Interviewer: The target is a chaperone, possibly a single domain of it: MSEAVVRAIHGAGGVGALAKALGISYQAVQKWRRSGIPAERVLVVEKVSGISRSELRPDLYPPESPPSRTTRPIAANRRRA

The starting nanobody, numbered sequentially, is: QVQLVESGGGLVQAGGSLRLSCAASGFTVSTATIAWFRRAPGKEREFVAAIQSTGDDTFYTDSVKGRFTISRDHAKNTVSLQMNSLRPEDTAVYYCAAKLLSDRGRYGWRYWGQGTRVTVSA

The two are predicted to dock like this:
């Protein structure tokens, strides 16, 4: 959770940049380092940061099993290294 | 092999317009989410706008909403940013960035162009 929040902040250009893109306070974004990204913000954070919803909140957006070599996953693909 | 190249930057007076273009090679723009970022002198880069890999779902930072329009041209394999009612605070180097569907968002914005400079004079 905290690592995904850190990557989302980095992808958006920093805490201030993420806050500005979302129209919320710097302090609200900093709080997410401890509390995680609120459910209602996950999709907009994905849009701004490029970090997938399943990386940001896997409890709300579980990764799918990958289809074999199909071109379209049903949802965000599972995080795999 | 994946490459993004921005063009269309320049000097314009406040209230004017510019159209930026992001040409993609090594992938098709229909298989990627494309975003525009900008970096003003002495500041961190910031998100400007994005267009999703499927459909025309778009998102804009508040300061550009209603003034900037992001669009995709599948035939030319480009994404454009139409910038109207420009203000001096829009002065920045503008970068396009891509998240490929195959990346699953693990890396965020993995691919970046070199940038195109926009200067808005008062």
């Amino acid at each position: 959770m905290s690592e995904a929040v850190v990557r989302a902040i980095h992808g958006a250009g920093g805490v201030g940049a993420l806050a500005k893109a979302l129209g919320i306070s710097y302090q609200a974004v900093q709080k997410w380092r401890r509390s995680g990204i609120p459910a209602e913000r996950v999709l907009v954070v994905e849009k701004v940061s490029g970090i997938s919803r399943s990386e940001l909140r896997p409890d709300l957006y579980p990764p799918e099993s990958p289809p074999s070599r199909t071109t379209r996953p049903i949802a965000a693909n599972r995080r795999r290294a | 092999q994946v490459q993004l190249v921005e063009s269309g930057g320049g000097l314009v007076q406040a209230g004017g317009s510019l159209r930026l273009s992001c040409a993609a090679s090594g992938f098709t723009v229909s298989t990627a989410t494309i975003a525009w970022f900008r970096r003003a002198p002495g500041k961190e880069r910031e998100f400007v706008a994005a267009i999703q890999s499927t459909g025309d779902d778009t998102f804009y930072t508040d300061s550009v909403k209603g003034r900037f329009t992001i669009s995709r041209d599948h035939a030319k394999n480009t994404v454009s940013l139409q910038m109207n009612s420009l203000r001096p605070e829009d002065t920045a180097v503008y970068y396009c960035a891509a998240k490929l569907l195959s990346d699953r968002g693990r890396y965020g914005w993995r691919y970046w162009g070199q940038g195109t400079r926009v200067t808005v004079s008062a």

Designer: All structures and outcomes here come from computation, not from laboratory measurement.

Interviewer: What happens with the nanobody mutations Lys99 to Arg, Arg104 to Tyr and Trp109 to Leu, all in CDR3?

Designer: Lys99 rests on target Gly50, Arg104 grazes Ser52, and Trp109 covers Val48, Ser49 and Gly50, hydrogen-bonding to the backbone there. Predicted affinity decreases, with no reliable binding arrangement. Losing the indole may matter, but the mutations cannot be separated.

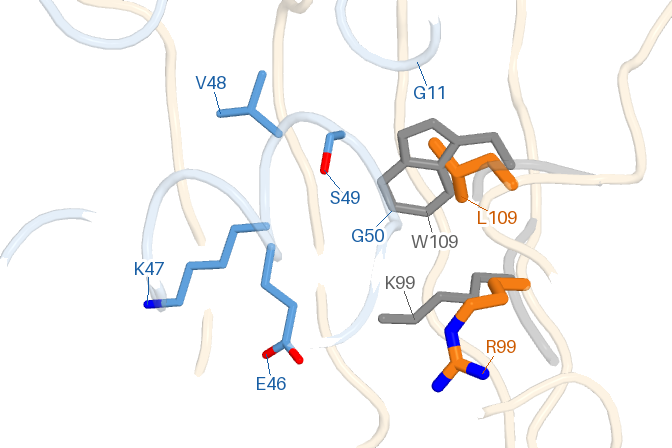
Trp109 to Leu and Lys99 to Arg overlaid near target Val48, Ser49 and Gly50, with old side chains gray, new ones orange and target residues blue. These views use one predicted model apiece and draw its polar contacts as dashes; the text follows the consensus of the predictions, so the two can differ.

Interviewer: And Gly105 to Pro, in the same loop?

Designer: The glycine shares a backbone hydrogen bond with target Ser52. Predicted affinity is essentially unchanged, so the starting design remains the current lead. Proline still bonds to Ser52 and adds contact with target Glu55, apparently without net benefit.

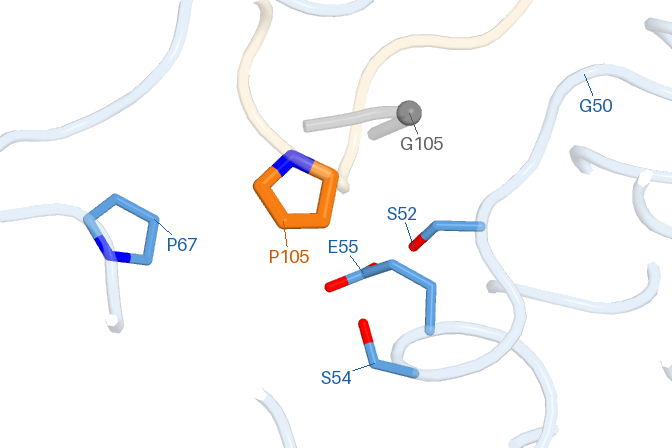
Gly105 to Pro beside target Ser52 and Glu55.

Interviewer: What about neighboring Arg106 to Ser?

Designer: The arginine only brushes target Arg7, Ile51 and Glu55. The modelled interaction gets weaker and the placement becomes uncertain, which those faint contacts do not readily explain.

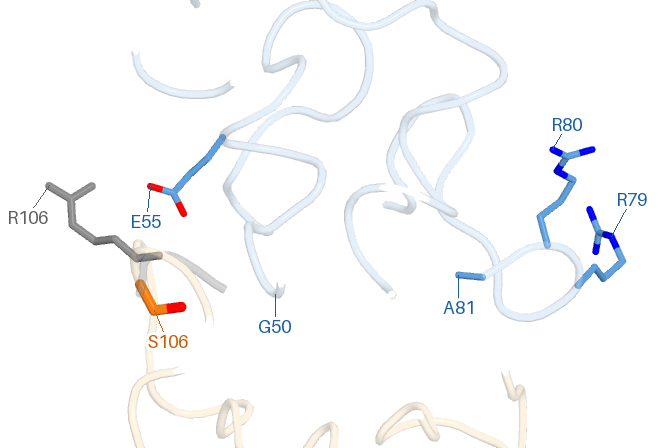
Arg106 to Ser with target Gly50 and Glu55.

Interviewer: Suppose Arg106 to Gly comes with Thr54 to Ser and Gly55 to Arg in CDR2?

Designer: Arg106 has those light contacts, while the others have no lasting ones. This candidate is predicted to bind worse, without a settled position. An extra glycine might loosen CDR3, though any of the three could contribute.

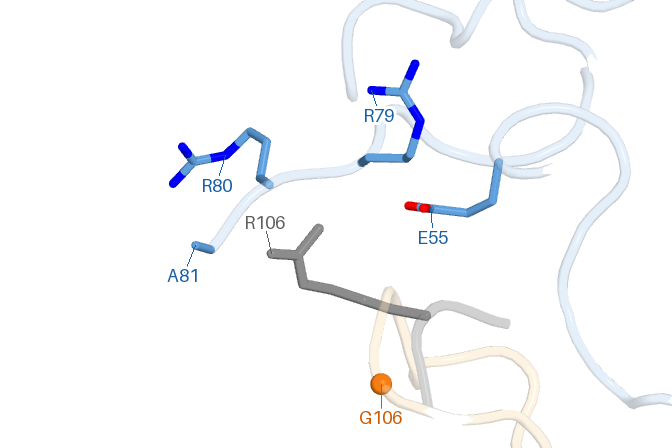
Arg106 to Gly overlaid near target Glu55 and Arg79.

Interviewer: How does Phe59 to Leu fare?

Designer: This CDR2 ring lies against target Val44, Lys47 and Val48. Predicted affinity decreases, and no dependable complex emerges. Leucine probably covers that nonpolar patch less fully.

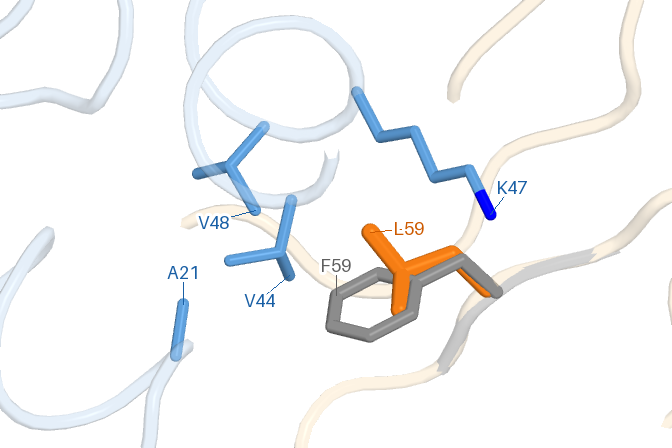
Phe59 to Leu overlaid near target Val44, Lys47 and Val48.

Interviewer: And Tyr107 to Ser, in CDR3?

Designer: The tyrosine just skims target Ile51. Predicted affinity increases greatly, making this the current lead. Ser107 contacts Ile51 and hydrogen-bonds to target Glu55 and the backbone of Gly50 and Ser52, while its own backbone bonds to Arg7 and Glu55. Nearby, nanobody Gly108 gains a backbone bond with target Gly50, and nanobody Arg106 meets target Arg7 despite their like charges. A small polar side chain likely lets the loop settle closer than a bulky ring allows.

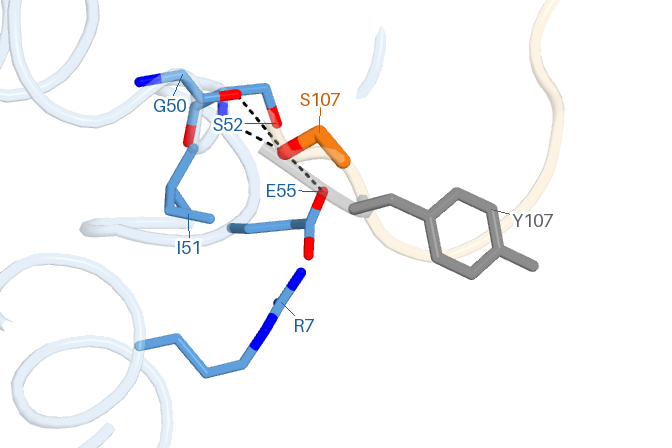
Tyr107 to Ser among target Arg7, Gly50, Ile51, Ser52 and Glu55.

Interviewer: With Ser107 carried forward, what does Gly108 to Asp do?

Designer: Gly108 makes that backbone bond with target Gly50. The modelled interaction gets much weaker, with no clear placement. There may be no room for a side chain.

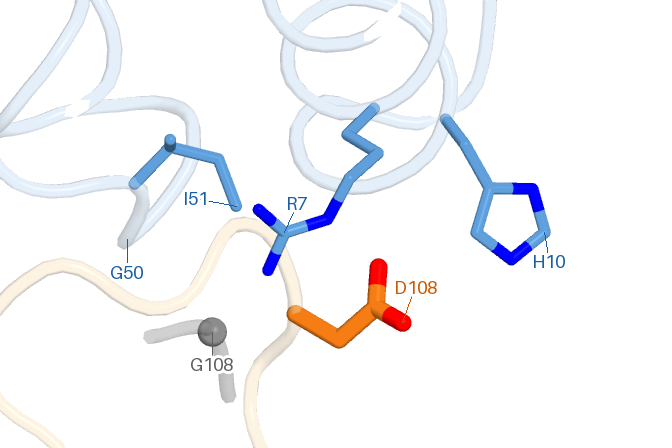
Gly108 to Asp overlaid near target Arg7 and Gly50.

Interviewer: What about Phe59 to Trp, Ser107 to Pro and Trp109 to Met together?

Designer: Phe59 covers the target's valine patch, Ser107 makes its hydrogen bonds, and Trp109 now also touches target Gly11. Predicted binding is far worse, and the geometry is unresolved. Proline and methionine both remove hydrogen-bond donors, a possible cause.

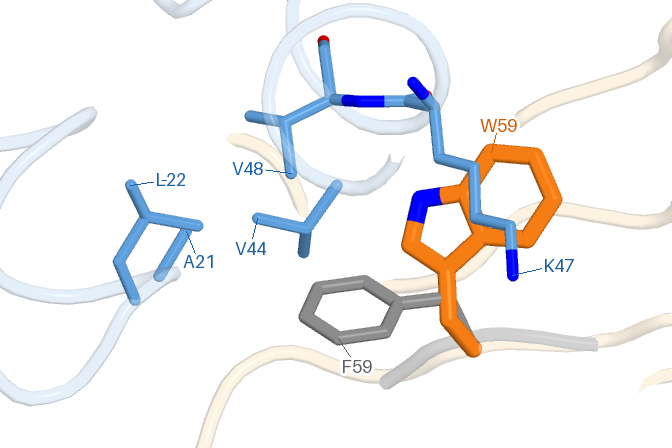
Phe59 to Trp overlaid near target Val44, Lys47 and Val48.

Interviewer: And Gln52 to Arg, Arg106 to Gly and Ser107 to Arg?

Designer: Gln52, in CDR2, grazes target Glu46 and Lys47. Arg106 now forms a salt bridge with target Glu3, and Ser107 bonds around target Gly50. Predicted affinity decreases sharply, leaving no trustworthy placement. Crowding at 107 or the missing salt bridge could contribute.

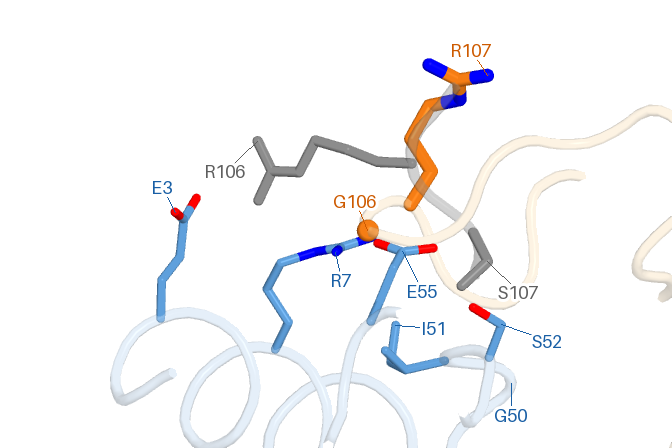
Ser107 to Arg and Arg106 to Gly overlaid near target Glu3, Arg7 and Glu55.

Interviewer: What comes of Phe59 to Tyr?

Designer: The ring sits on target Val44, Lys47 and Val48. This candidate is predicted to bind far worse, in an uncertain orientation. The added hydroxyl may be costly to bury among nonpolar groups.

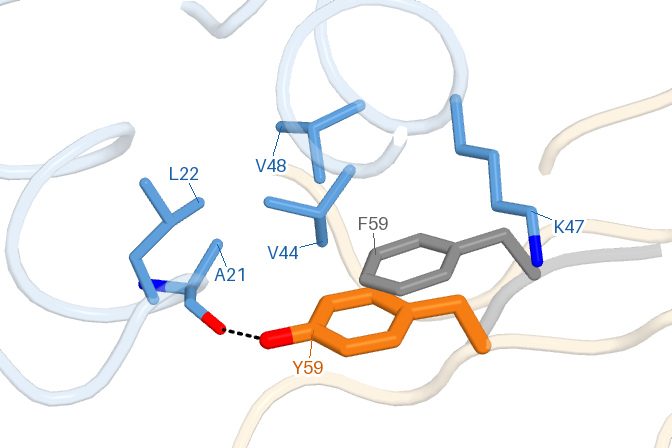
Phe59 to Tyr with target Leu22, Val44 and Val48.

Interviewer: And Gly108 to Lys?

Designer: The glycine pairs with the backbone of target Gly50. The modelled interaction weakens greatly, without a well-defined complex. Since both charges fare poorly here, space or backbone shape seems the likelier constraint.

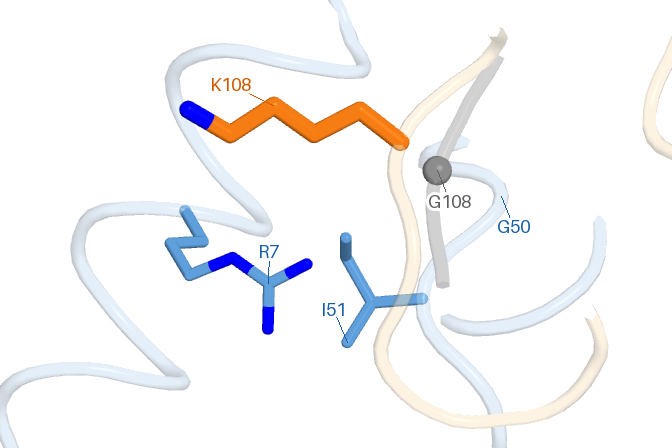
Gly108 to Lys overlaid near target Gly50 and Ile51.

Interviewer: How about Ser107 to Leu, Gly108 to Asp and Trp109 to Tyr?

Designer: All three original residues hydrogen-bond to the target backbone between Val48 and Ser52. Predicted affinity decreases steeply, and new contacts cannot be assigned. Asp108 does similar harm alone, so this says little about the others.

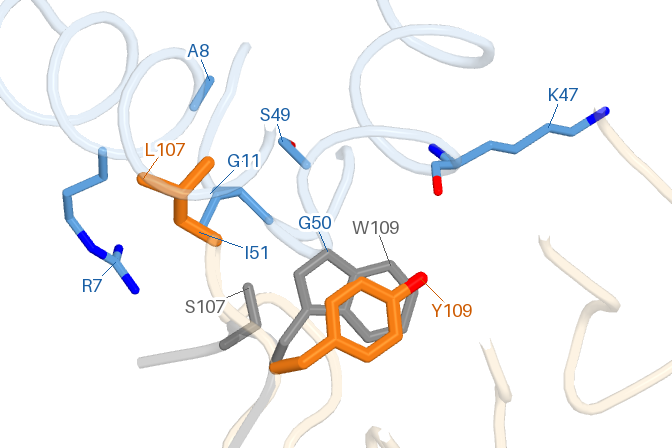
Ser107 to Leu and Trp109 to Tyr overlaid near target Ser49, Gly50 and Ile51.

Interviewer: What of Gln52 to Arg, Gly105 to Ser and Ser107 to Gly?

Designer: Gln52 lightly meets target Glu46 and Lys47, while Gly105 brushes target Glu55 and Ser107 bonds to it. Predicted binding is much worse, with no convincing arrangement. The hydroxyl at 107 may matter as well as small size, though this combination cannot establish that.

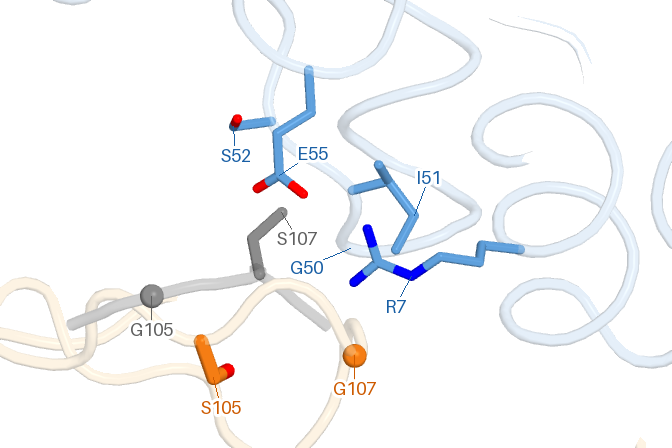
Ser107 to Gly and Gly105 to Ser overlaid near target Ser52 and Glu55.

Interviewer: And Lys99 to Ser?

Designer: The lysine leans on target Gly50 and hydrogen-bonds to its backbone. The modelled interaction gets far weaker. Serine keeps both contacts, but the nanobody shifts, and its framework Glu46 no longer rests against target Lys20. Lysine's length may allow the bond without displacing the rest of the interface.

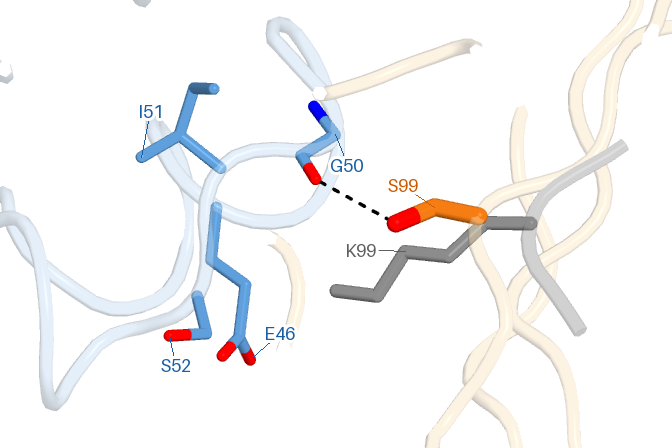
Lys99 to Ser beside target Gly50 and Ser52.

Interviewer: How do Arg106 to Asn, Gly108 to Ile and Trp109 to Leu fare together?

Designer: Arg106 contacts target Glu3 and Arg7, while Gly108 and Trp109 bond to the target backbone. Predicted affinity decreases greatly, with the placement in doubt. Branched isoleucine may crowd the loop, but its effect is not isolated.

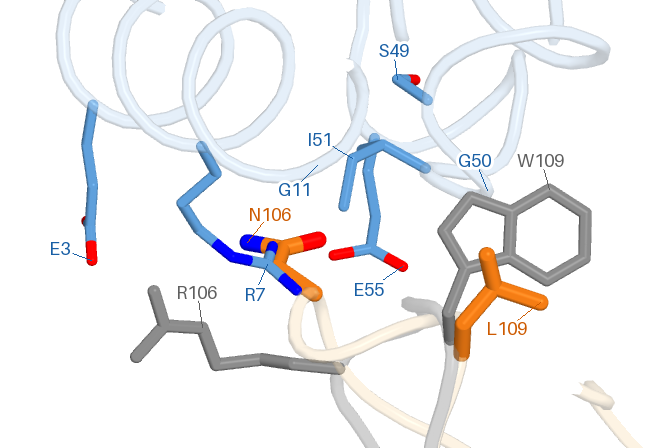
Trp109 to Leu and Arg106 to Asn overlaid near target Glu3, Arg7 and Gly50.

Interviewer: What happens with Gln52 to Met?

Designer: The glutamine scarcely reaches target Glu46 and Lys47. Predicted affinity increases, and Met52 joins Ser107 in the current lead. Methionine lies against Lys47, probably because its flexible, nonpolar side chain suits the lysine's hydrocarbon stem.

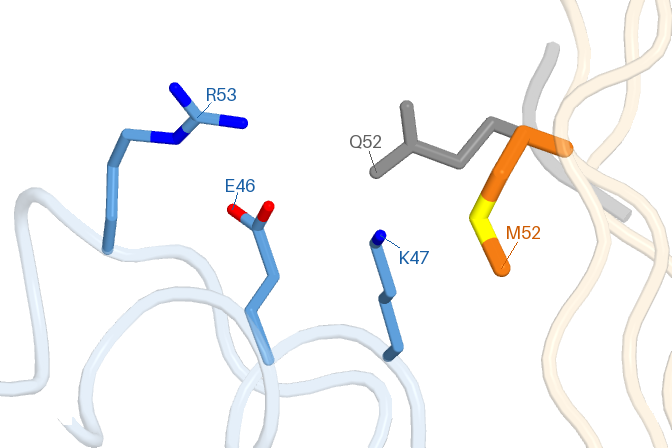
Gln52 to Met beside target Glu46 and Lys47.

Interviewer: What about Thr33 to Asn in CDR1, with Leu101 to Arg and Gly105 to Pro in CDR3?

Designer: None of these holds a steady target contact in the current lead. The modelled interaction gets stronger, and all three are kept. Asn33 and Arg101 make no lasting contact, while Pro105 forms a backbone bond with target Ser52. Nanobody Met52, Asp57 and Lys99 gain contacts with target Glu46, Lys47 and Ser52, respectively, although Ser107 loses those with target Arg7, Ile51 and Ser52. Proline may stiffen the loop, but it makes little difference alone in the starting design, so no single mutation gets the credit.

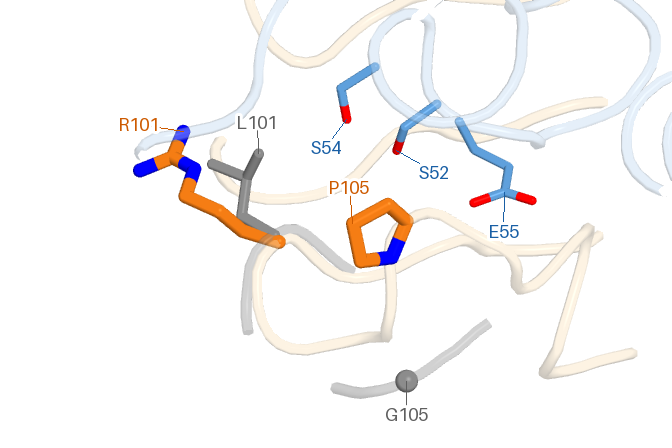
Gly105 to Pro and Leu101 to Arg overlaid near target Ser52, Ser54 and Glu55.

Interviewer: Which design is best overall?

Designer: That candidate, predicted to bind far better than the start: QVQLVESGGGLVQAGGSLRLSCAASGFTVSTANIAWFRRAPGKEREFVAAIMSTGDDTFYTDSVKGRFTISRDHAKNTVSLQMNSLRPEDTAVYYCAAKLRSDRPRSGWRYWGQGTRVTVSA

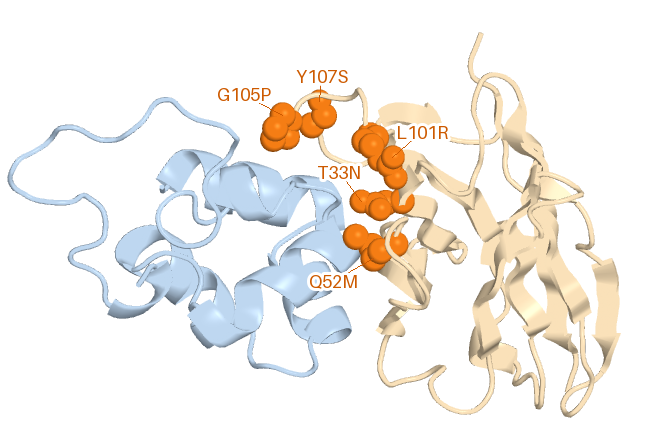
The whole complex, with the target pale blue, the nanobody pale orange and side chains differing from the start as orange spheres.

Interviewer: What does this target want from a binder?

Designer: The predictions favor a CDR3 that hydrogen-bonds along the target backbone from Val48 to Ser52, with long Lys99, small polar Ser107 and unencumbered Gly108. They also favor keeping Arg106 and probably Trp109, though the latter is never changed alone. In CDR2, they favor Phe59 on the valine patch and nonpolar Met52 beside target Lys47, which forms a salt bridge with nanobody Asp57. Framework Phe37, Glu46 and Phe47 complete the modelled interface but go untested. The predictions argue against shortening 99 or 106, bulk at 107, charged side chains at 108, and leucine or tyrosine at 59.